Reading the interface of a minibinder for peptide deformylase

Target, peptide deformylase from Bacillota: MAIKIIVKDPDPVLREVCKPVPKITPNIVKLLDDMADTMYDAEGVGLAAPQIGILKRVIVMDCGEEHGGLIELINPEIIELEGEQFGAEGCLSIPGLRGDVKRAARAKVKGLNRDGEEIIVEGTELLARCIQHEVDHLDGILYTDLAETVYRSVDETDEEEA

Starting binder, 76 residues: GRRRRRRRRRREQLEILAEMRARYERNVEITKEKIAALAATMDEDDEDGARIFRKYMRFLAMFQRLIAKANIQMNQ

A model of the two together, with the target as the first chain:
């Protein structure tokens, strides 16, 4: 178990385009473990590897039991987006702020699990929002770039930070 | 009362807008540096380099647009 330091905006690493993982090595499996541990310690619902300084296309999400619990994706690729939702987002790399962001209401993402097997995850509501939020991180996009409004957080909620 | 709450909300909004504008201004400079570095090392036929270059150009345009948006909102 290793809790990593979460990189904060405006650190330039958050604006990098992450590279695909060509091979799932023990180091990649450890990265997944460290990312999940870091996400949970920070009480977030998602984390992307650049948020801990690793420029690889790896994300973890846990939007609750109703969304399937912990989801780990290597080389994620969104393959379907449908509908619209509008709601608040926060980011572990932008503490103290929240913003209202329009996202697709449904998102389907494919990627590899830790065993190298292709999986497809379909999400709605919070999970759909989280999928889009975390994949954006891999391309150097922050939610504040997309938000209609940004405001200071009075109370933080674990479900809305990634 | 009500006038004071509106002034406080506006002050907070201006502080956030100024902070974000400063972050985008810094991102513009960083992106320009990345574009220059890529151009110095990129071969004419480097398709991956060209793709990354276009992405950096899109970032630059985005950050400049967000700076302009913040300026407009701060003048409201």
């Amino acid at each position: 178990m290793a809790i990593k330091i979460i990189v904060k905006d405006p650190d330039p690493v958050l604006r990098e385009v992450c590279k695909p993982v060509p091979k799932i090595t023990p180091n990649i499996v450890k990265l997944l473990d460290d990312m999940a541990d870091t996400m949970y310690d920070a009480e977030g619902v998602g984390l992307a590897a650049p948020q801990i300084g690793i420029l690889k296309r790896v994300i973890v999400m846990d939007c609750g039991e109703e969304h399937g619990g912990l989801i780990e994706l290597i080389n994620p690729e969104i393959i379907e987006l449908e509908g619209e939702q509008f709601g608040a987002e926060g980011c572990l790399s932008i503490p103290g702020l929240r913003g209202d962001v329009k996202r697709a209401a449904r998102a389907k993402v494919k990627g590899l699990n830790r065993d190298g097997e292709e999986i497809i995850v379909e999400g709605t509501e919070l999970l759909a929002r989280c999928i889009q939020h975390e994949v954006d991180h891999l391309d150097g996009i922050l939610y504040t770039d997309l938000a209609e409004t940004v405001y200071r957080s009075v109370d933080e909620t674990d479900e809305e930070e990634a | 009362g009500r006038r004071r709450r509106r002034r406080r909300r506006r002050r907070e909004q201006l502080e956030i807008l100024a902070e974000m504008r400063a972050r985008y201004e810094r991102n513009v400079e960083i992106t320009k540096e990345k574009i220059a570095a890529l151009a110095a090392t990129m071969d004419e036929d480097d398709e991956d380099g060209a793709r990354i270059f276009r992405k950096y150009m899109r970032f630059l345009a985005m950050f400049q647009r967000l700076i302009a948006k913040a300026n407009i909102q701060m003048n409201q």

The site combines helical, strand and loop residues of the target. Binder helix 1 runs past target Leu97, Val150 and Arg152, then Thr144 and Asp145, and on to Asp9, Pro10, Pro12 and Glu16. Helix 2 faces target Arg15, Val17, Asp139 to Ile141, and Asp145. All structures and binding effects here come from computation, with no experimental measurement behind them.

Each mutant is compared with its parent, the best design up to that point. Changed residues always belong to the binder.

What does p.Ile30Phe do, given that Ile30 in helix 1 only grazes target Pro12?

Prediction: The modelled interface deteriorates. Phe30 rests against Pro12, and binder Tyr56 gains a hydrogen bond to target Glu16, so the contacts do not explain the setback.

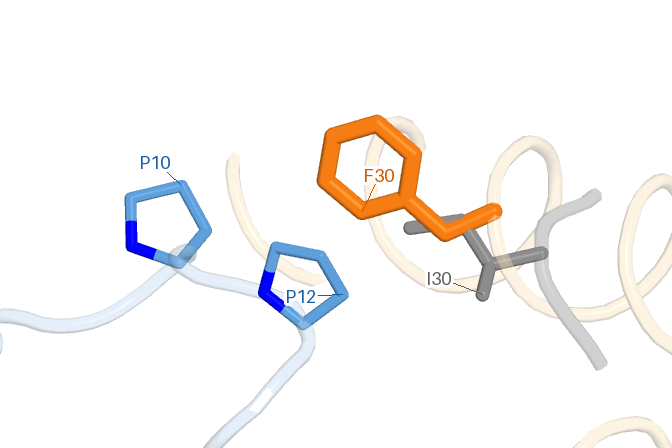
Close-up of p.Ile30Phe, with the old side chain gray, the new one orange, and target Pro10 and Pro12 blue. The close-ups each come from a single predicted structure, whose polar contacts are dashed; the text counts only contacts that most of the models share.

In helix 1, Tyr24 hydrogen-bonds to target Asp145 and the Thr144 backbone, while Arg26 lies against target Pro10. How does p.Tyr24Gln/p.Arg26Met fare?

Prediction: Computed affinity is far lower. Met26 keeps the proline contact, but Gln24 merely brushes target Arg15 and Asp145. Losing the tyrosine's hydrogen bonds is the likelier cause, since glutamine has a shorter reach and no rigid ring to position its polar tip.

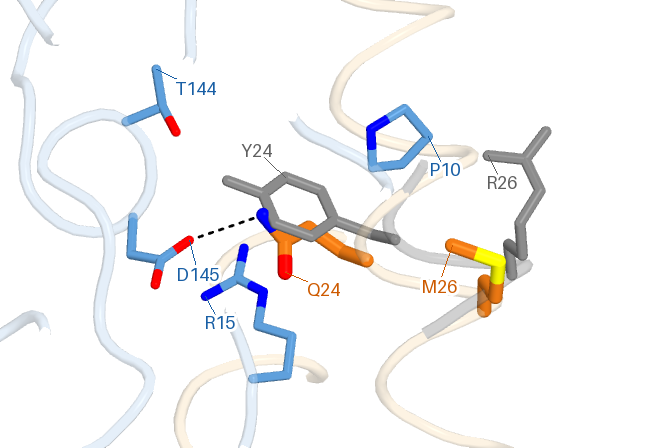
Changes p.Tyr24Gln/p.Arg26Met beside target Pro10, Arg15, Thr144 and Asp145.

Phe59 in helix 2 covers target Gly140 and Ile141. What follows from p.Phe59Thr?

Prediction: This change is computed to be strongly unfavorable. Thr59 makes only a glancing contact with target Asp139, although binder Tyr56 gains a hydrogen bond to target Glu16. Glycine leaves its backbone exposed, and threonine is probably too short and polar to cover it.

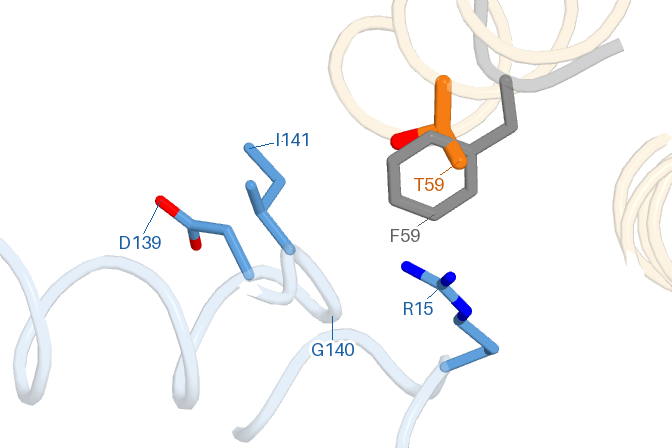
Change p.Phe59Thr with target Arg15, Asp139, Gly140 and Ile141.

What about p.Tyr24Arg/p.Lys55Met? Tyr24 bonds to target Thr144 and Asp145, and Lys55 in helix 2 touches target Val17 and forms a salt bridge with Asp139.

Prediction: The pair is predicted to impair binding severely, and the binder cannot be placed reliably. Removing the tyrosine and a charge pair together may cost too much, but their shares cannot be separated.

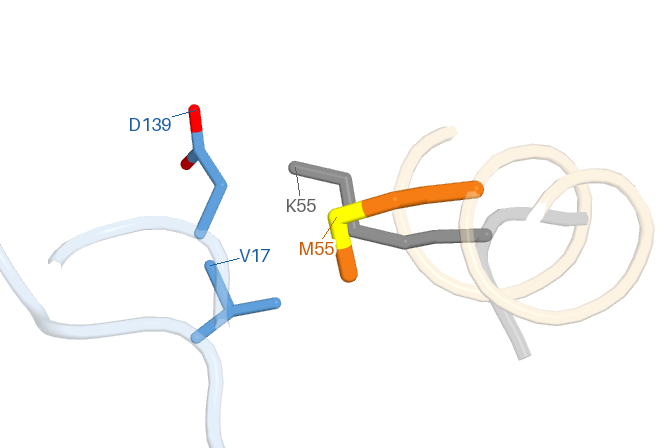
Change p.Lys55Met near target Val17 and Asp139.

Ile16 in helix 1 sits against target Leu97, Val150, Tyr151 and Arg152, whereas Ile72 in helix 2 has no lasting target contact. What is the effect of p.Ile16Val/p.Ile72Ala?

Prediction: The modelled interface improves, and this mutant becomes the parent. Val16 keeps the same partners and Ala72 stays clear of the target, while binder Lys55 loses its salt bridge to target Asp139. The smaller valine may fit the strand surface more comfortably, though neither change is tested alone.

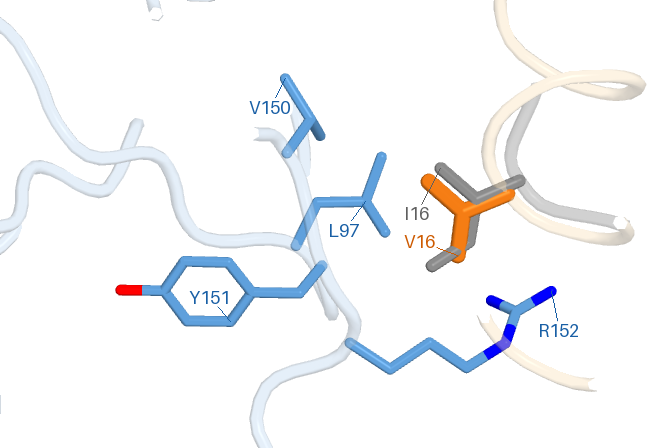
Change p.Ile16Val against target Leu97, Val150, Tyr151 and Arg152.

How does p.Arg23Gln/p.Phe63Leu/p.Lys69Glu compare? Arg23 in helix 1 pairs with target Asp9. In helix 2, Phe63 leans on target Arg15 and Lys69 hydrogen-bonds to the target Ala147 backbone.

Prediction: Modelled affinity is much lower, with no dependable binding position. Glutamine cannot form the salt bridge, leucine offers arginine no flat face, and glutamate cannot donate a hydrogen bond. Any of these could contribute.

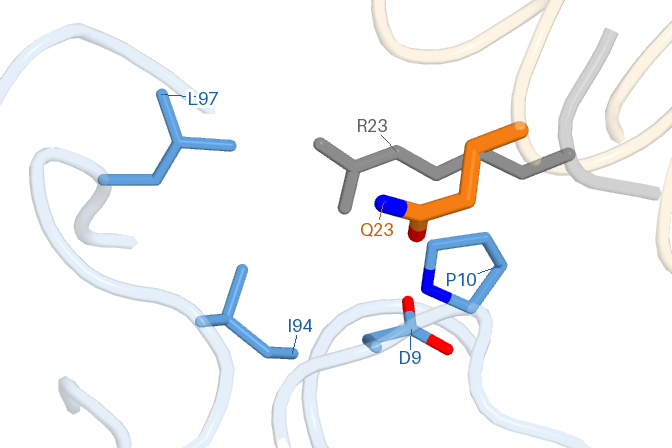
Change p.Arg23Gln with target Asp9, Pro10, Ile94 and Leu97.

Along helix 1, Glu15 skims target Arg152, Val16 occupies the Leu97 and Val150 patch, and Met20 contacts target Thr144 and Val150. What happens with p.Glu15Gln/p.Val16Gln/p.Met20Asp?

Prediction: The modelled interface deteriorates sharply, and the binder's placement becomes uncertain. Burying an amide and a carboxylate against a largely nonpolar surface probably costs water interactions that the target cannot replace.

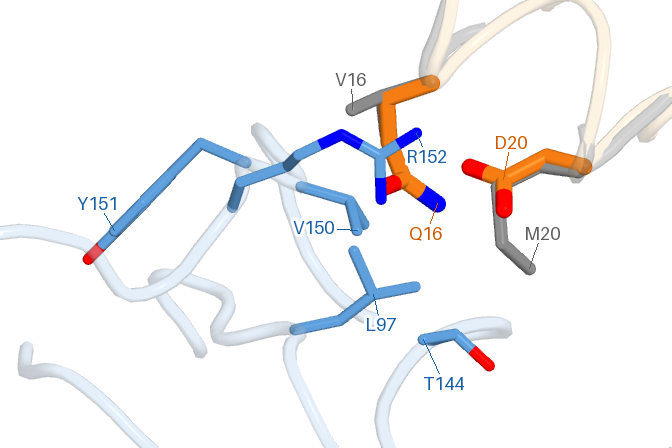
Changes p.Val16Gln/p.Met20Asp, overlaid on the parent's pose, with target Leu97, Thr144, Val150 and Arg152.

With Val16 on the target's Leu97 and Val150 patch and Arg26 against target Pro10, what does p.Val16Tyr/p.Arg26Leu bring?

Prediction: The combination is computed to be highly unfavorable and yields no trustworthy arrangement of the complex. Tyrosine may be too bulky for the space valine fills, though this mutant alone cannot assign the cause.

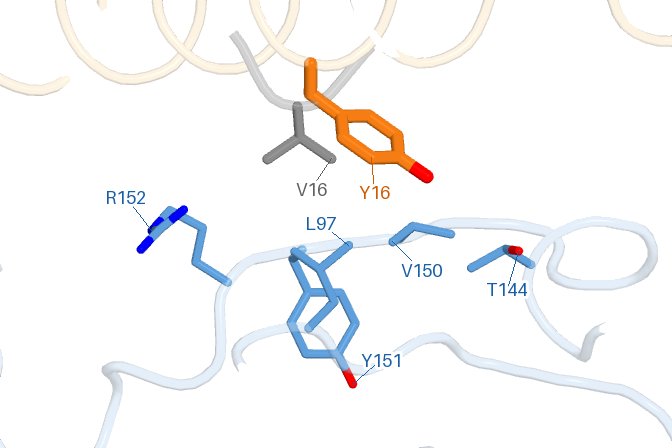
Change p.Val16Tyr among target Leu97, Thr144, Val150, Tyr151 and Arg152.

Phe59 covers target Gly140 and Ile141, and Phe63, one turn along, meets target Arg15. How does the binder respond to p.Phe59Val/p.Phe63Arg?

Prediction: Expected affinity is far lower, and the model finds no convincing placement. Valine probably falls short of the target loop, as threonine does, while Arg63 would bring a positive charge up to Arg15.

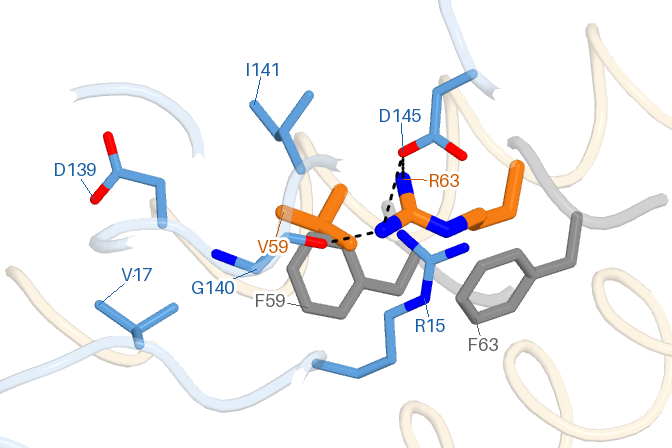
Changes p.Phe59Val/p.Phe63Arg with target Arg15, Asp139, Gly140 and Ile141.

Glu15 lightly touches target Arg152, and Glu19, also in helix 1, forms a salt bridge with it. What comes of p.Glu15Arg/p.Glu19Ala?

Prediction: These changes are predicted to impair binding greatly, leaving the binder's position unresolved. Arg152 would lose its acidic partners and gain a positive neighbor, a plausible reason for the decline.

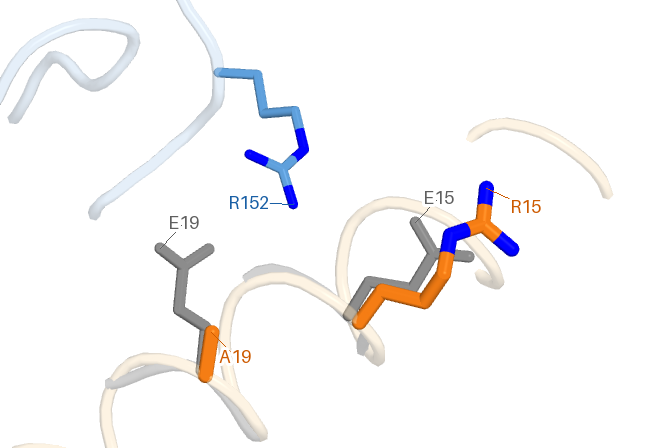
Changes p.Glu15Arg/p.Glu19Ala near target Arg152, overlaid on the parent's pose.

What is expected of p.Glu19Asp/p.Arg23Tyr/p.Tyr56Arg? Glu19 pairs with target Arg152, Arg23 pairs with target Asp9, and Tyr56 in helix 2 grazes target Glu16.

Prediction: The modelled interface deteriorates greatly, and no docking arrangement is credible. Aspartate keeps the charge but shortens the reach, and tyrosine is neutral, so both salt bridges may suffer. The part played by Arg56 is unknown.

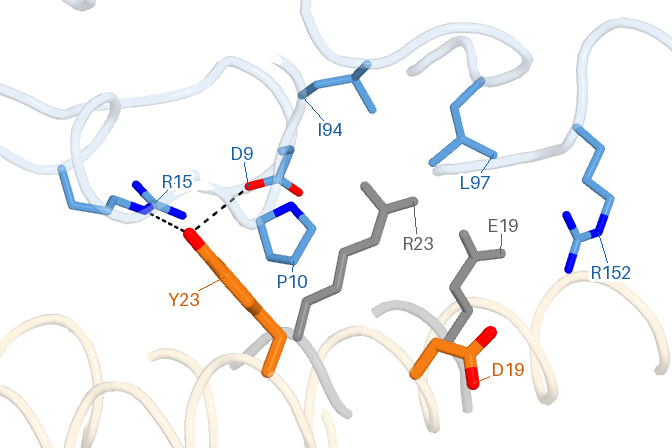
Changes p.Glu19Asp/p.Arg23Tyr with target Asp9, Pro10, Arg15 and Arg152.

Val16 rests on the target strands, and Met62 in helix 2 lies along target Ile141 and Asp145. Where does p.Val16Glu/p.Met62His leave the design?

Prediction: Computed affinity is much lower, and the binder has no well-defined position. Even with target Arg152 nearby, glutamate probably suits the nonpolar patch poorly. Histidine may also cover Ile141 less well than flexible methionine.

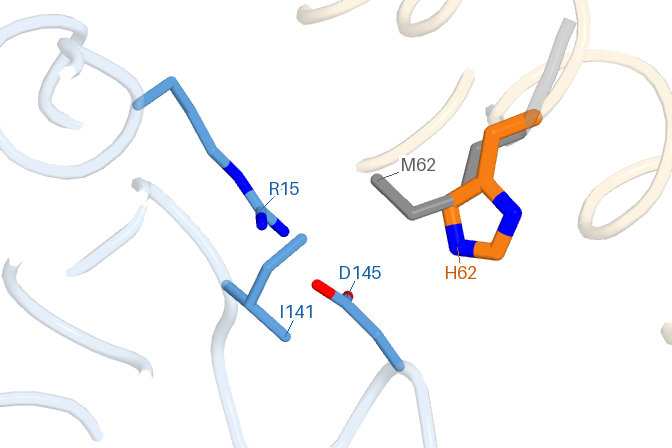
Change p.Met62His, overlaid on the parent's pose, with target Arg15, Ile141 and Asp145.

Arg26 lies against target Pro10. What does p.Arg26Leu do by itself?

Prediction: It is predicted to improve binding and is carried forward. Leu26 keeps the contact, plausibly offering the proline ring a hydrocarbon surface without an unpaired charge. This also points to Tyr16 as the trouble in p.Val16Tyr/p.Arg26Leu.

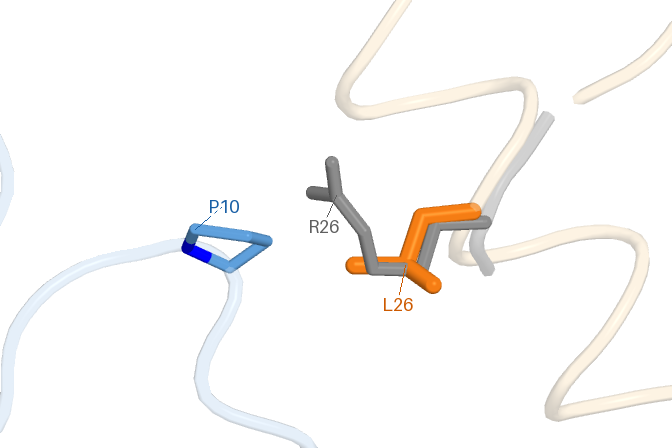
Change p.Arg26Leu beside target Pro10.

In helix 1, Arg8 brushes target Glu159 and Glu19 pairs with target Arg152, while Phe63 in helix 2 leans on target Arg15. How does p.Arg8Lys/p.Glu19Gln/p.Phe63Lys fare?

Prediction: The set is computed to be very unfavorable, and the binder adopts a different pose. Lys8 and Gln19 have no persistent partners, while Lys63 forms a salt bridge with target Glu43 and a hydrogen bond to the Asp41 backbone. These new contacts apparently do not make up for the original ones.

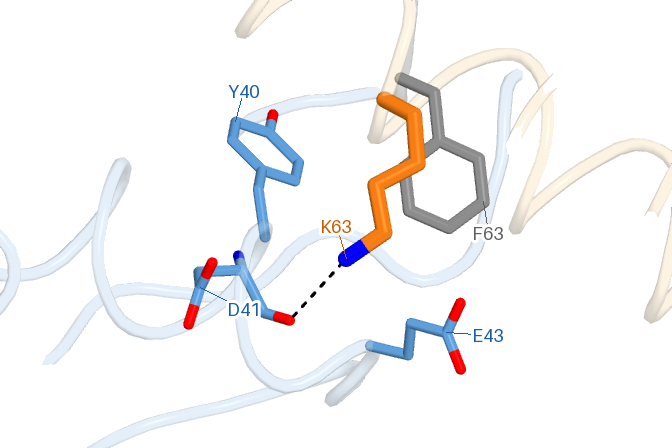
Change p.Phe63Lys with target Tyr40, Asp41 and Glu43, the parent superimposed on the mutant's pose.

Glu12 in helix 1 has no stable partner, Val16 contacts target Leu97, Val150 and Arg152, and Phe59 meets target Arg15, Gly140 and Ile141. What results from p.Glu12Arg/p.Val16Met/p.Phe59Gln?

Prediction: The modelled interface deteriorates. Arg12 stays free, Met16 only skims Val150, and Gln59 hydrogen-bonds to the backbones of target Arg15 and Asp139. Binder Ile52 gains target Val17, but Met20 loses target Thr144, Tyr24 loses its backbone hydrogen bonds, and Lys55 approaches the like-charged target Arg57. The new polar bonds seem a poor trade for the lost packing.

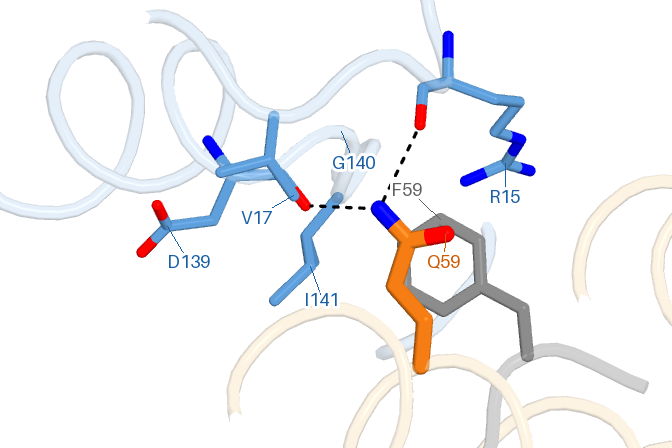
Change p.Phe59Gln with target Arg15, Val17, Asp139, Gly140 and Ile141.

In this parent, Met20 touches target Thr144. What does p.Met20Leu do?

Prediction: Modelled affinity is essentially unchanged, so the parent stays. Leu20 contacts both Thr144 and Val150, and binder Arg8 gains a salt bridge to target Asp158, but Tyr24 loses a hydrogen bond to the target Asp145 backbone. Either nonpolar side chain appears to suit this spot.

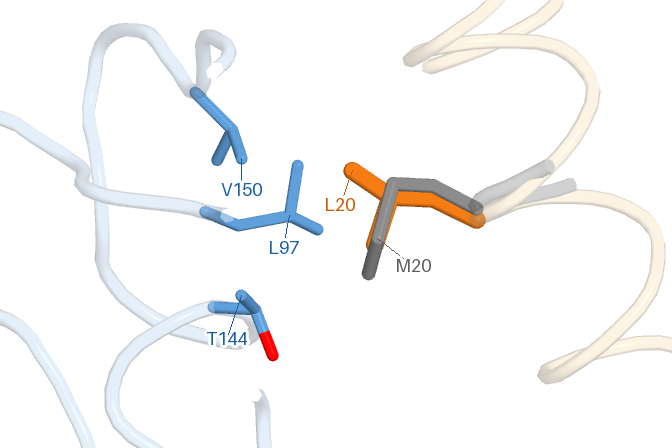
Change p.Met20Leu with target Leu97, Thr144 and Val150.

What about p.Met20Leu/p.Ile30Phe/p.Phe59Leu? Met20 touches target Thr144, Ile30 touches target Pro12, and Phe59 meets target Arg15, Gly140 and Ile141.

Prediction: Computed affinity is higher, and this mutant becomes the parent. Leu20 contacts Thr144 and Val150, Phe30 rests on Pro12, and Leu59 covers Gly140. Binder Asn27, Lys34 and Ile52 gain packing against target Arg15, Glu16 and Val17, respectively. Binder Met62 loses target Ile141, and Tyr24 and Lys69 lose hydrogen bonds to the backbones of target Asp145 and Ala147.

Leu20 alone is neutral and Phe30 alone is unfavorable in an earlier parent, but Leu59 is never isolated, so the credit belongs to the set. Leucine may keep enough nonpolar reach at position 59 while letting the helices settle differently.

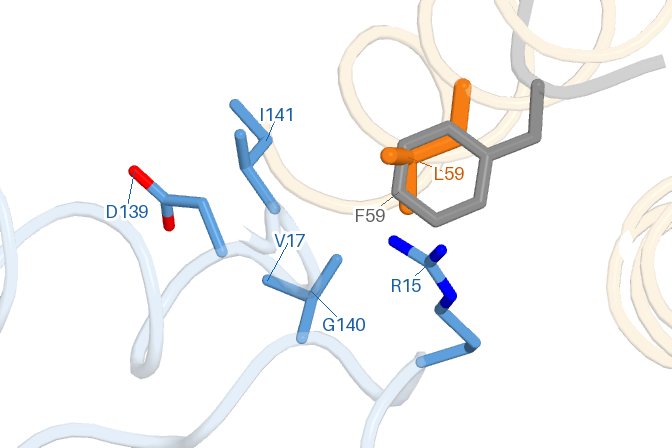
Change p.Phe59Leu with target Arg15, Val17, Asp139, Gly140 and Ile141.

Asn27 in helix 1 lies against target Arg15, and Arg58 in helix 2 makes no consistent target contact. What is the effect of p.Asn27Ser/p.Arg58Ala?

Prediction: The pair is computed to be roughly neutral and is not kept. Ser27 only brushes Arg15, Ala58 stays clear, and binder Lys34 loses its packing against target Glu16. Binder Arg5 and Arg9 reach target Asp158, and Ile52 reaches target Lys19, perhaps offsetting those losses.

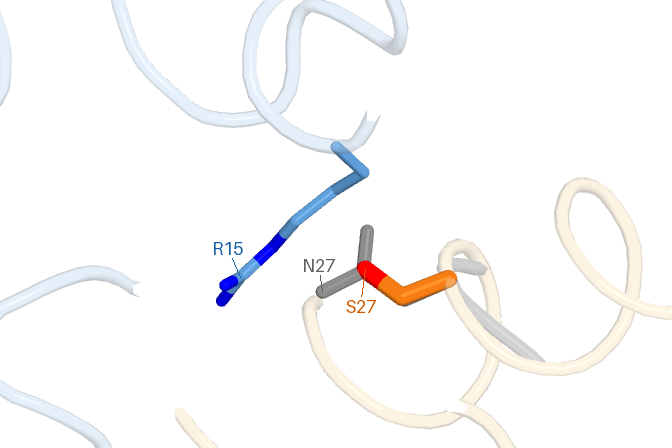
Change p.Asn27Ser beside target Arg15.

Glu25 in helix 1 and Asn71 in helix 2 lack regular target partners, while Asn27 meets target Arg15. How does p.Glu25Leu/p.Asn27Ser/p.Asn71Glu compare?

Prediction: The modelled interface holds about level, and the parent stays. Leu25 and Glu71 remain away from the target, Ser27 grazes Arg15, and binder Lys34 again loses its packing against target Glu16. Neither weakened contact seems essential.

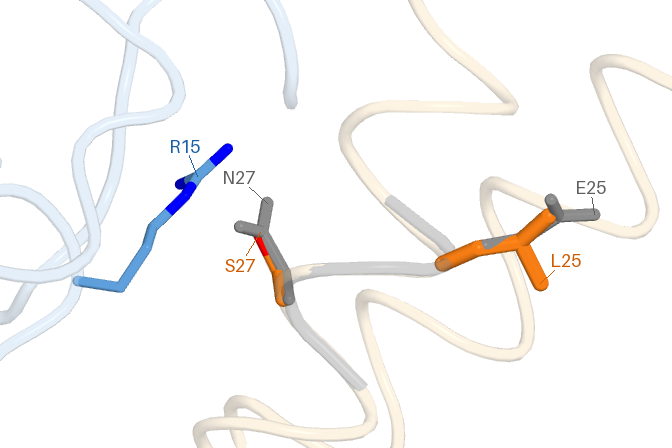
Changes p.Glu25Leu/p.Asn27Ser, with target Arg15 shown.

The best design overall carries p.Ile16Val/p.Met20Leu/p.Arg26Leu/p.Ile30Phe/p.Phe59Leu/p.Ile72Ala. Its interface is modelled with confidence, and its predicted binding is far better than that of the starting binder.

Final sequence: GRRRRRRRRRREQLEVLAELRARYELNVEFTKEKIAALAATMDEDDEDGARIFRKYMRLLAMFQRLIAKANAQMNQ

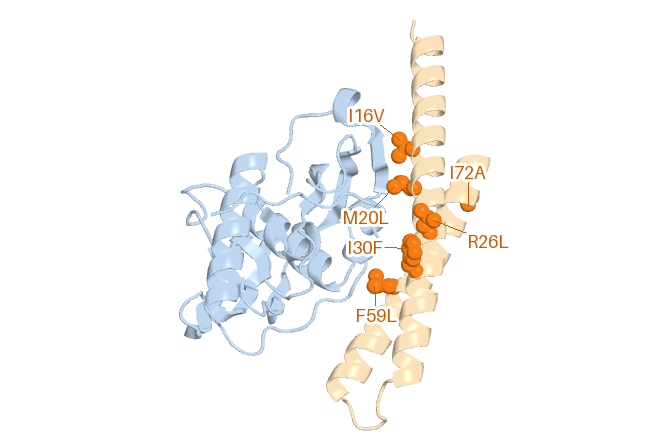
The whole final complex, with the target pale blue, the binder pale orange, and side chains that differ from the start as orange spheres.

For this target, the predictions favor nonpolar contacts flanked by matched polar groups. On helix 1, they favor compact valine at binder position 16 against target Leu97 and Val150, leucine or methionine at 20 near target Thr144, and leucine over arginine at 26. Tyr24 supplies hydrogen bonds to target Thr144 and Asp145, Glu15 and Glu19 pair with target Arg152, and Arg23 pairs with target Asp9. Phe30 on target Pro12 is favored only in combination.

On helix 2, the predictions favor a sizeable nonpolar side chain, leucine or phenylalanine, at 59 over target Gly140, and keeping Phe63 against target Arg15. Binder Lys55 and Tyr56 meet target Asp139 and Glu16, while Met62 and Leu66 lie along target Asp145. Binder positions 25, 27, 58 and 71 appear tolerant.

The predictions disfavor bulky or polar residues at 16, an acid at 20, short or polar residues at 59, positive charge facing target Arg15 or Arg152, and replacing Glu19, Arg23 or Tyr24. Most of these cautions come from mutants with several changes, so they are less certain for any single position.